Notes on a minibinder for a TetR family regulator

The target, a bacterial transcriptional regulator of the TetR family: MSSDIISASKTARRRPQQQRGTLRMQTMLDAAAALIGEVGYDAATMTAIAARSASSIGAVYQYFPNKDAIVRALRAQYGDEMERLWDGLIAQADRLSVLALSERIIDLMVGFAIERPAYFAVLNASLNYRRDADARQRLRERFGRAFQQKQPALTDEQALRLANVALQVVKSLNPLLSQAELAERAHLVAEFKLVLSGYLSSRLAIA

The starting binder, 79 residues long: SNEEEMLKIAEALMQLMLKLEKDGGGLTYEQKVPIFEAMIAIVEFFVEKTGNEEIKAILKEMKKMLKSVKEKAEEEKKQ

The site is a mostly helical surface near the target's C-terminus. From the binder's first helix, I9, L13, L16, K19 and L20 meet a stretch of target running from L176 to G198. The following loop lies against target P175 and Q179. From the second helix, I35, A38, I42, F45 and F46 cover target V165, Q168, S172, Y199 and R203.

Every structure and outcome here is a computer prediction, and none has been measured. All mutations are in the binder, and each variant is compared with the baseline, the best design up to that point.

1. The first variant is A12S/E21M/G25D/E61A. In the baseline, A12 grazes target E191 and V195, and loop residue G25 brushes target N124, P175, S178 and Q179. E21 and E61 have no stable contacts. The modelled interaction stays about level, and the baseline is kept. The binder takes a different pose, in which S12, M21 and D25 have no steady partners and A61 just reaches target I57 and G58, outside the original site. A similar outcome can evidently hide a different arrangement.

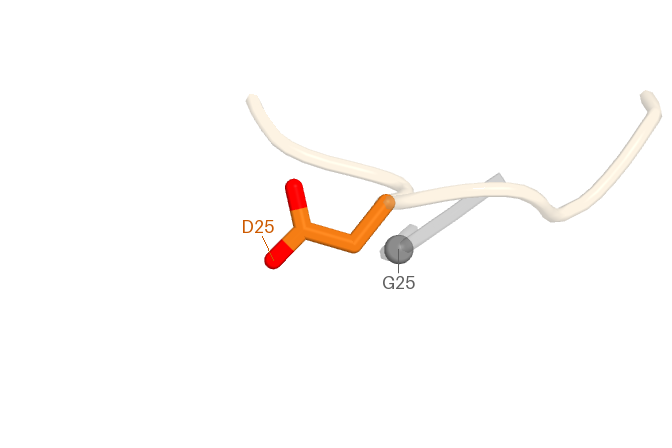
G25D, with the old binder laid onto the new pose and no target residue near enough to draw; close-ups show the old side chain in gray, the new in orange and any target residues in blue. Each close-up shows one of several predicted models, with close polar atoms joined by dashes; a bond that most other predictions lack is treated as absent in the text.

2. I35D puts a charge on the second helix, where isoleucine rests against target S172. The mutation is expected to hurt, and it is dropped. In a changed pose, D35 forms a salt bridge with target K171. An exposed ion pair may be poor compensation for nonpolar packing, since both charges must give up some water to form it.

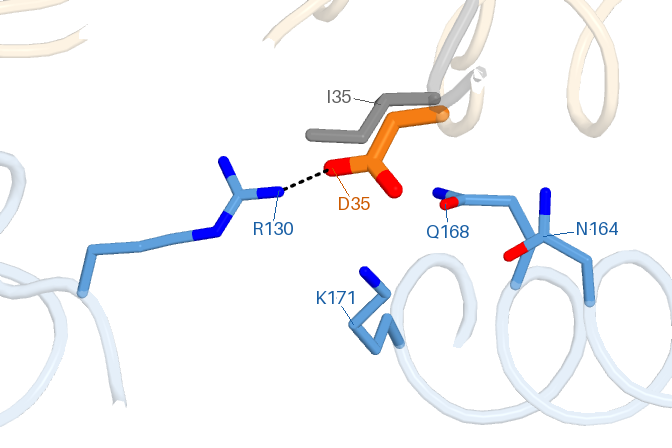
I35D, with the old binder laid onto the new pose, among target R130, N164, Q168 and K171.

3. F45K replaces a ring that lies against target Y199 and R203. Predicted binding is about the same, so phenylalanine stays. The pose changes, and K45 makes no lasting contact. Because the binder has moved, this says little about how well lysine would fit the original spot.

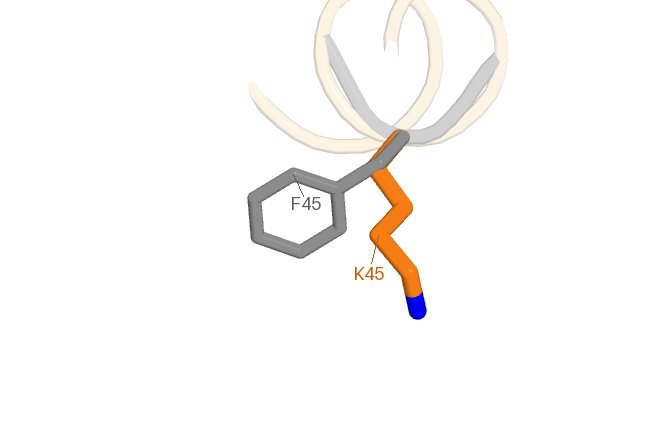
F45K, with the old binder laid onto the new pose and no target residue within drawing range.

4. In M6R/D23E/G24H/I42T, two of the old residues have firm contacts: D23 with target Q179, and I42 with target V165 and Y199. M6 only skims target S202, as G24 does P175. The set is predicted to destabilize the complex and is discarded. The binder shifts, and none of the new residues holds on to the target. A smaller, polar threonine may suit the V165 and Y199 patch poorly, but any of the four mutations could contribute.

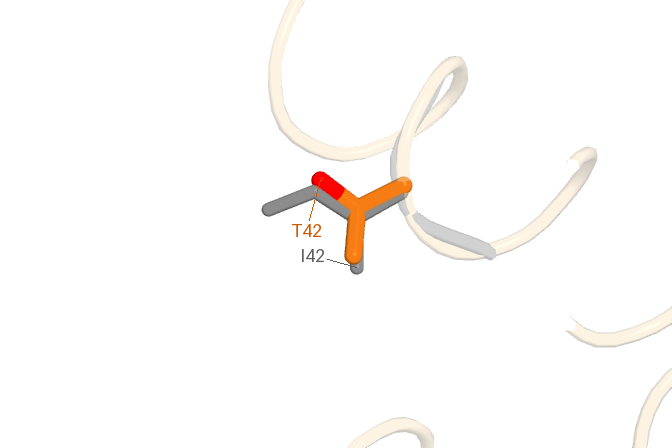
I42T, with the old binder laid onto the new pose and no target residue close enough to appear.

5. L13W/I35L/A41G/F45L alters both interface helices. L13 sits against target V195, I35 against S172, and F45 against Y199 and R203, while A41 lightly touches target V165. The modelled interaction gets weaker, and the baseline stands. The pose is different, with no steady contact at any of the four positions. Tryptophan may be too bulky, and glycine tends to loosen a helix, but the effects cannot be separated.

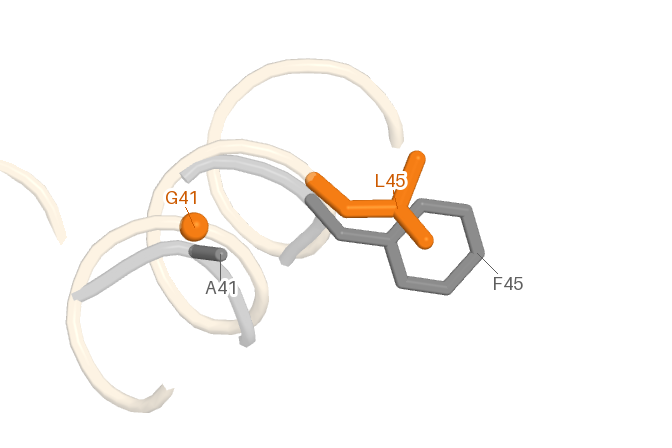
F45L and A41G, with the old binder laid onto the new pose and no target residue near enough to show.

6. K19R changes a first-helix lysine that forms a salt bridge with target E184 and lies along target L188. The prediction hardly moves, and lysine is retained. Although arginine keeps the positive charge, the binder sits differently and R19 finds no stable partner. The contacts do not explain why the outcome holds level.

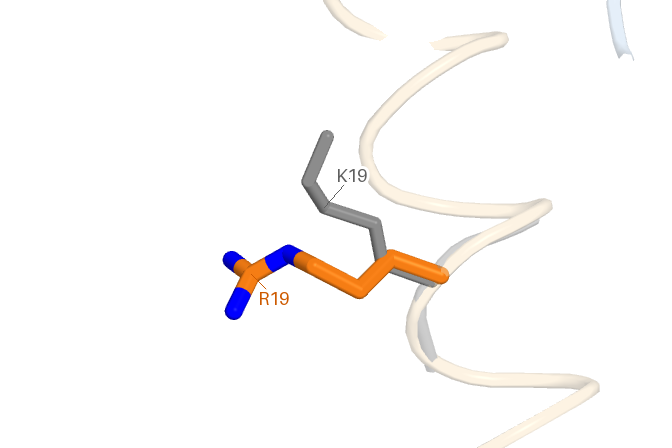
K19R, with the old binder laid onto the new pose and no target residue in range.

7. I9T changes a first-helix residue nestled against target L194, V195 and G198. This is expected to hurt a great deal, and I9 stays. The model can no longer place the binder with confidence. Threonine is branched like isoleucine but shorter, and it carries a hydroxyl. It probably underfills this nonpolar patch, where glycine's lack of a side chain leaves room for a partner.

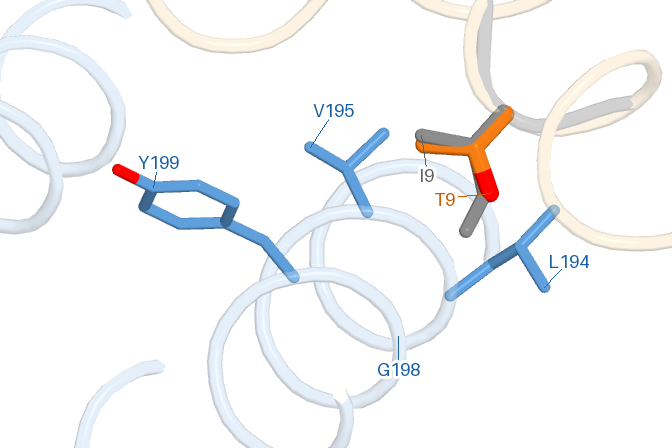
I9T, laid onto the earlier design's pose, beside target L194, V195, G198 and Y199.

8. Next comes E11Q/M14L/M39F/K49E. E11 and M14, on the first helix, have no steady target contacts. On the second, M39 grazes target V169 and S172, and K49 grazes target S202. The variant is predicted to stabilize the complex greatly, and it becomes the baseline with all four mutations. F39 now presses against V169 and S172, and binder L20 gains a contact with target P175. Q11, L14 and E49 make no lasting contact. The broad, rigid ring is the likeliest cause, though this variant alone cannot establish that.

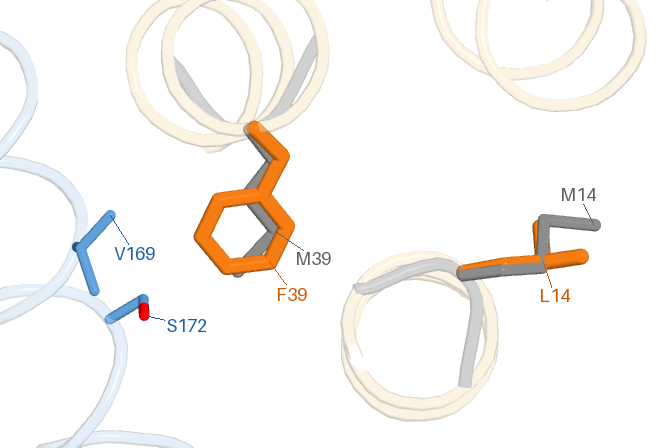
M39F and M14L, with target V169 and S172.

9. F39M removes the ring from target V169 and S172 while keeping the other three new residues. The modelled interaction gets much weaker, so F39 is kept. No reliable pose emerges. This reversal isolates position 39: the other three mutations cannot sustain the gain without phenylalanine. Its ring probably fills space that flexible methionine covers only loosely.

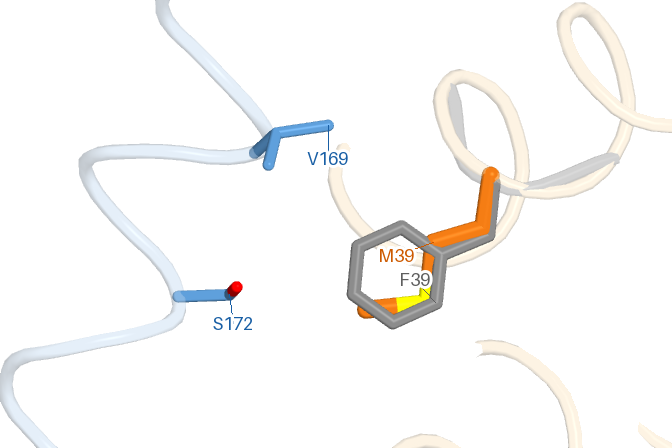
F39M, laid onto the earlier design's pose, next to target V169 and S172.

10. F45N substitutes a small amide for the ring, which in this baseline contacts target Y199, S202 and R203. A large destabilization is predicted, and the variant is set aside. Its placement is uncertain. Asparagine probably cannot cover the tyrosine and the arginine's long side chain as a ring does. Lysine was tolerated here in variant 3, but on the earlier baseline and in another pose.

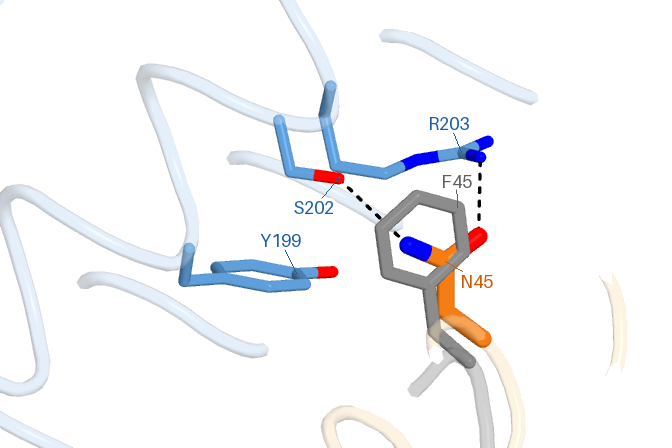
F45N, with target Y199, S202 and R203.

11. K19L takes the charge from a residue that now lies on target L176 and pairs with target E184. The modelled interaction weakens sharply, and the baseline is unchanged. The salt bridge is gone, L19 only brushes target L176 and L188, and binder L20 loses target P175. Lysine seems to do two jobs, packing with its long carbon chain and pairing with its charged tip. The level result for arginine, also long and positive, is compatible with this, although it came from a different pose.

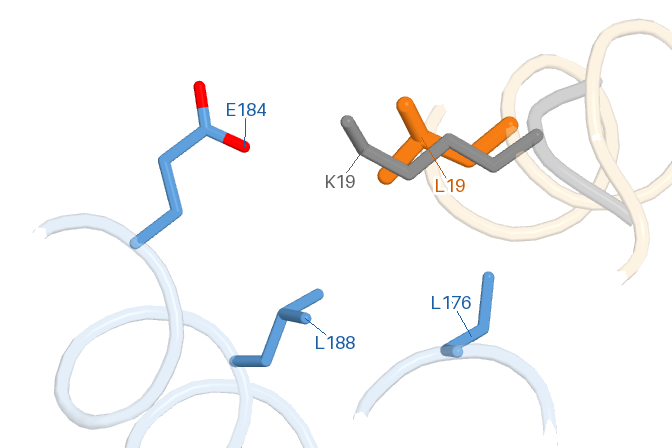
K19L, with target L176, E184 and L188.

12. In E5R/L20R/I35V/F46W, the old E5 barely reaches target L194. L20 rests on target P175 and L176, I35 on S172, and F46 on Y199. Together the mutations are expected to hurt badly, and none is kept. The model settles on no dependable pose. Arginine against proline and leucine is a plausible problem, but so are a shorter side chain at 35 and a larger ring at 46.

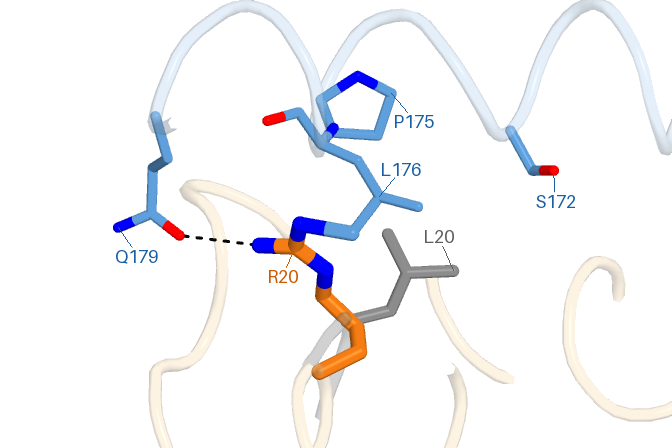
L20R, with target S172, P175, L176 and Q179.

13. F45A trims the side chain that covers target Y199, S202 and R203 to a methyl group. It is predicted to destabilize the complex severely, so F45 remains. The binder's position becomes uncertain. Alanine is nonpolar and favors helices, so lost contact area is the likely cause, which would also fit the asparagine result.

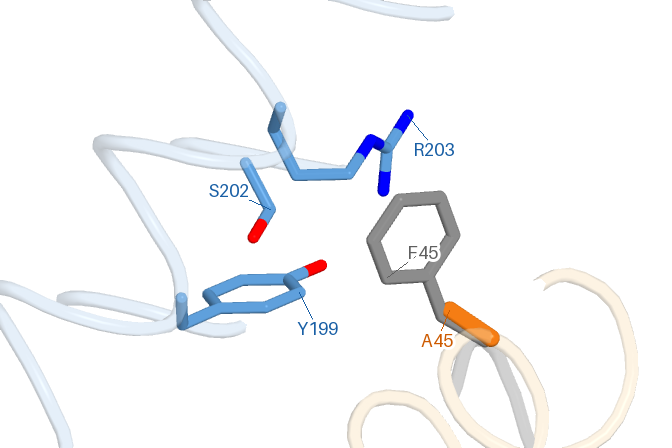
F45A, laid onto the earlier design's pose, with target Y199, S202 and R203.

14. I9Y/A12L/D23S/A38V enlarges three helix residues and changes one in the loop. I9 contacts target L194, V195 and G198, and A12 skims target E191 and V195. D23 lies against target Q179, and A38 against V165 and Q168. The modelled interaction gets far weaker, and the set is dropped. No trustworthy pose is found. Crowding is a reasonable guess, though no single mutation can be blamed. Taken with I9T, the result suggests that position 9 may need a close match in size and polarity.

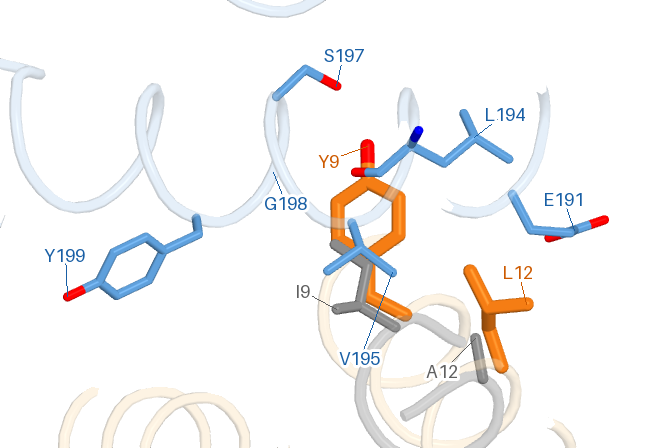
I9Y and A12L, with target E191, L194, V195, S197, G198 and Y199.

15. L13A shortens a first-helix leucine that sits against target V195. The mutation is expected to help, and it enters the baseline. A13 barely meets V195, but other contacts rearrange. Binder L16 gains target E191, K19 gains L188, and L20 gains S172. Meanwhile L20 loses target P175, D23 loses Q179, and F39 loses S172. The smaller residue may let the helix settle more comfortably, a reading consistent with the weaker variant that contained L13W.

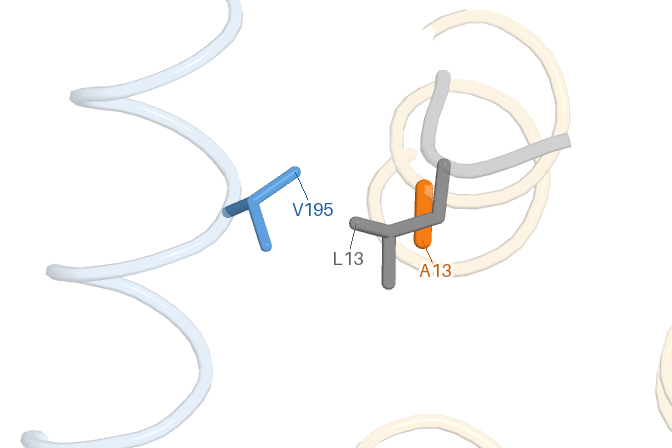
L13A, with target V195.

16. L27Y changes a loop leucine that rests on target P175. The modelled interaction is essentially unchanged, so leucine stays. Y27 keeps the P175 contact, lies against target K171 and makes a hydrogen bond to that residue's backbone. These additions bring no clear gain, perhaps because the new bond merely replaces one to water.

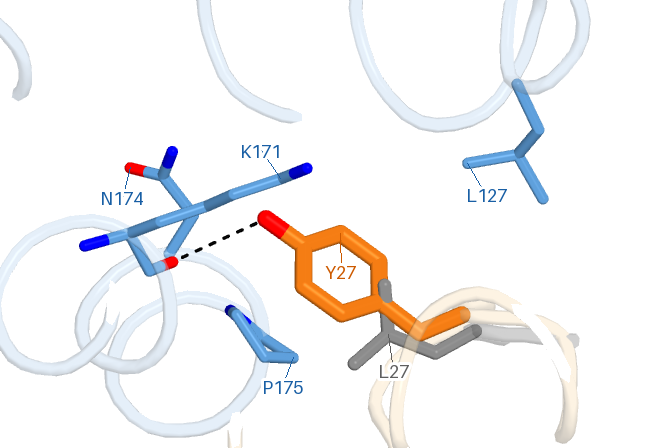
L27Y, with target L127, K171, N174 and P175.

The best design comes from variant 15 and carries E11Q/L13A/M14L/M39F/K49E. It is predicted to bind far more strongly than the start, with a confidently modelled interface.

Its sequence: SNEEEMLKIAQAALQLMLKLEKDGGGLTYEQKVPIFEAFIAIVEFFVEETGNEEIKAILKEMKKMLKSVKEKAEEEKKQ

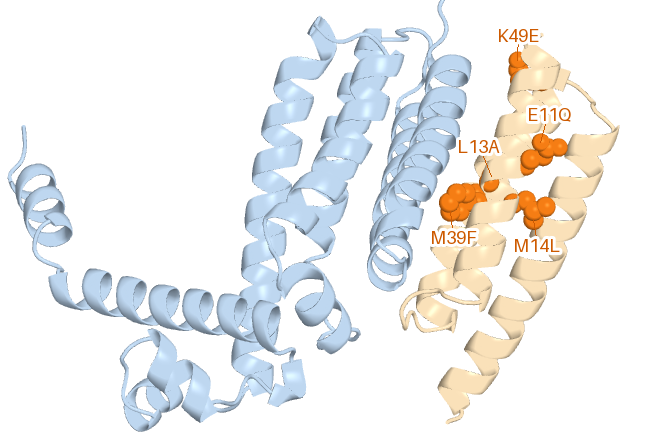
The final complex, with the target in pale blue, the binder in pale orange and side chains that differ from the start as orange spheres.

For this target, the predictions favor two helices presenting well-fitted, mostly nonpolar side chains. The best-supported choices are isoleucine at binder position 9 against target L194, V195 and G198, phenylalanine at 39 against V169, and phenylalanine at 45 against Y199, S202 and R203. Position 19 favors a long, positive residue, with lysine reaching target E184 while lying on L176 and L188. At position 13, near target V195, alanine is preferred to leucine.

Binder I35 on target S172 also appears useful, and leucine or tyrosine serves at 27 against P175. The remaining contacts were not tested singly: binder L16 on target E191 and F192, L20 on S172 and L176, A38 on V165 and Q168, I42 on V165 and Y199, and a hydrogen bond from binder Q31 to the backbone of target L127.

The predictions argue against threonine at 9, methionine at 39, small residues at 45, leucine at 19 and aspartate at 35. More tentatively, they discourage added bulk at 9, 12, 13 and 38. A new salt bridge or hydrogen bond is not enough in itself to improve predicted binding, which seems to depend more on how the two helices fit the surface.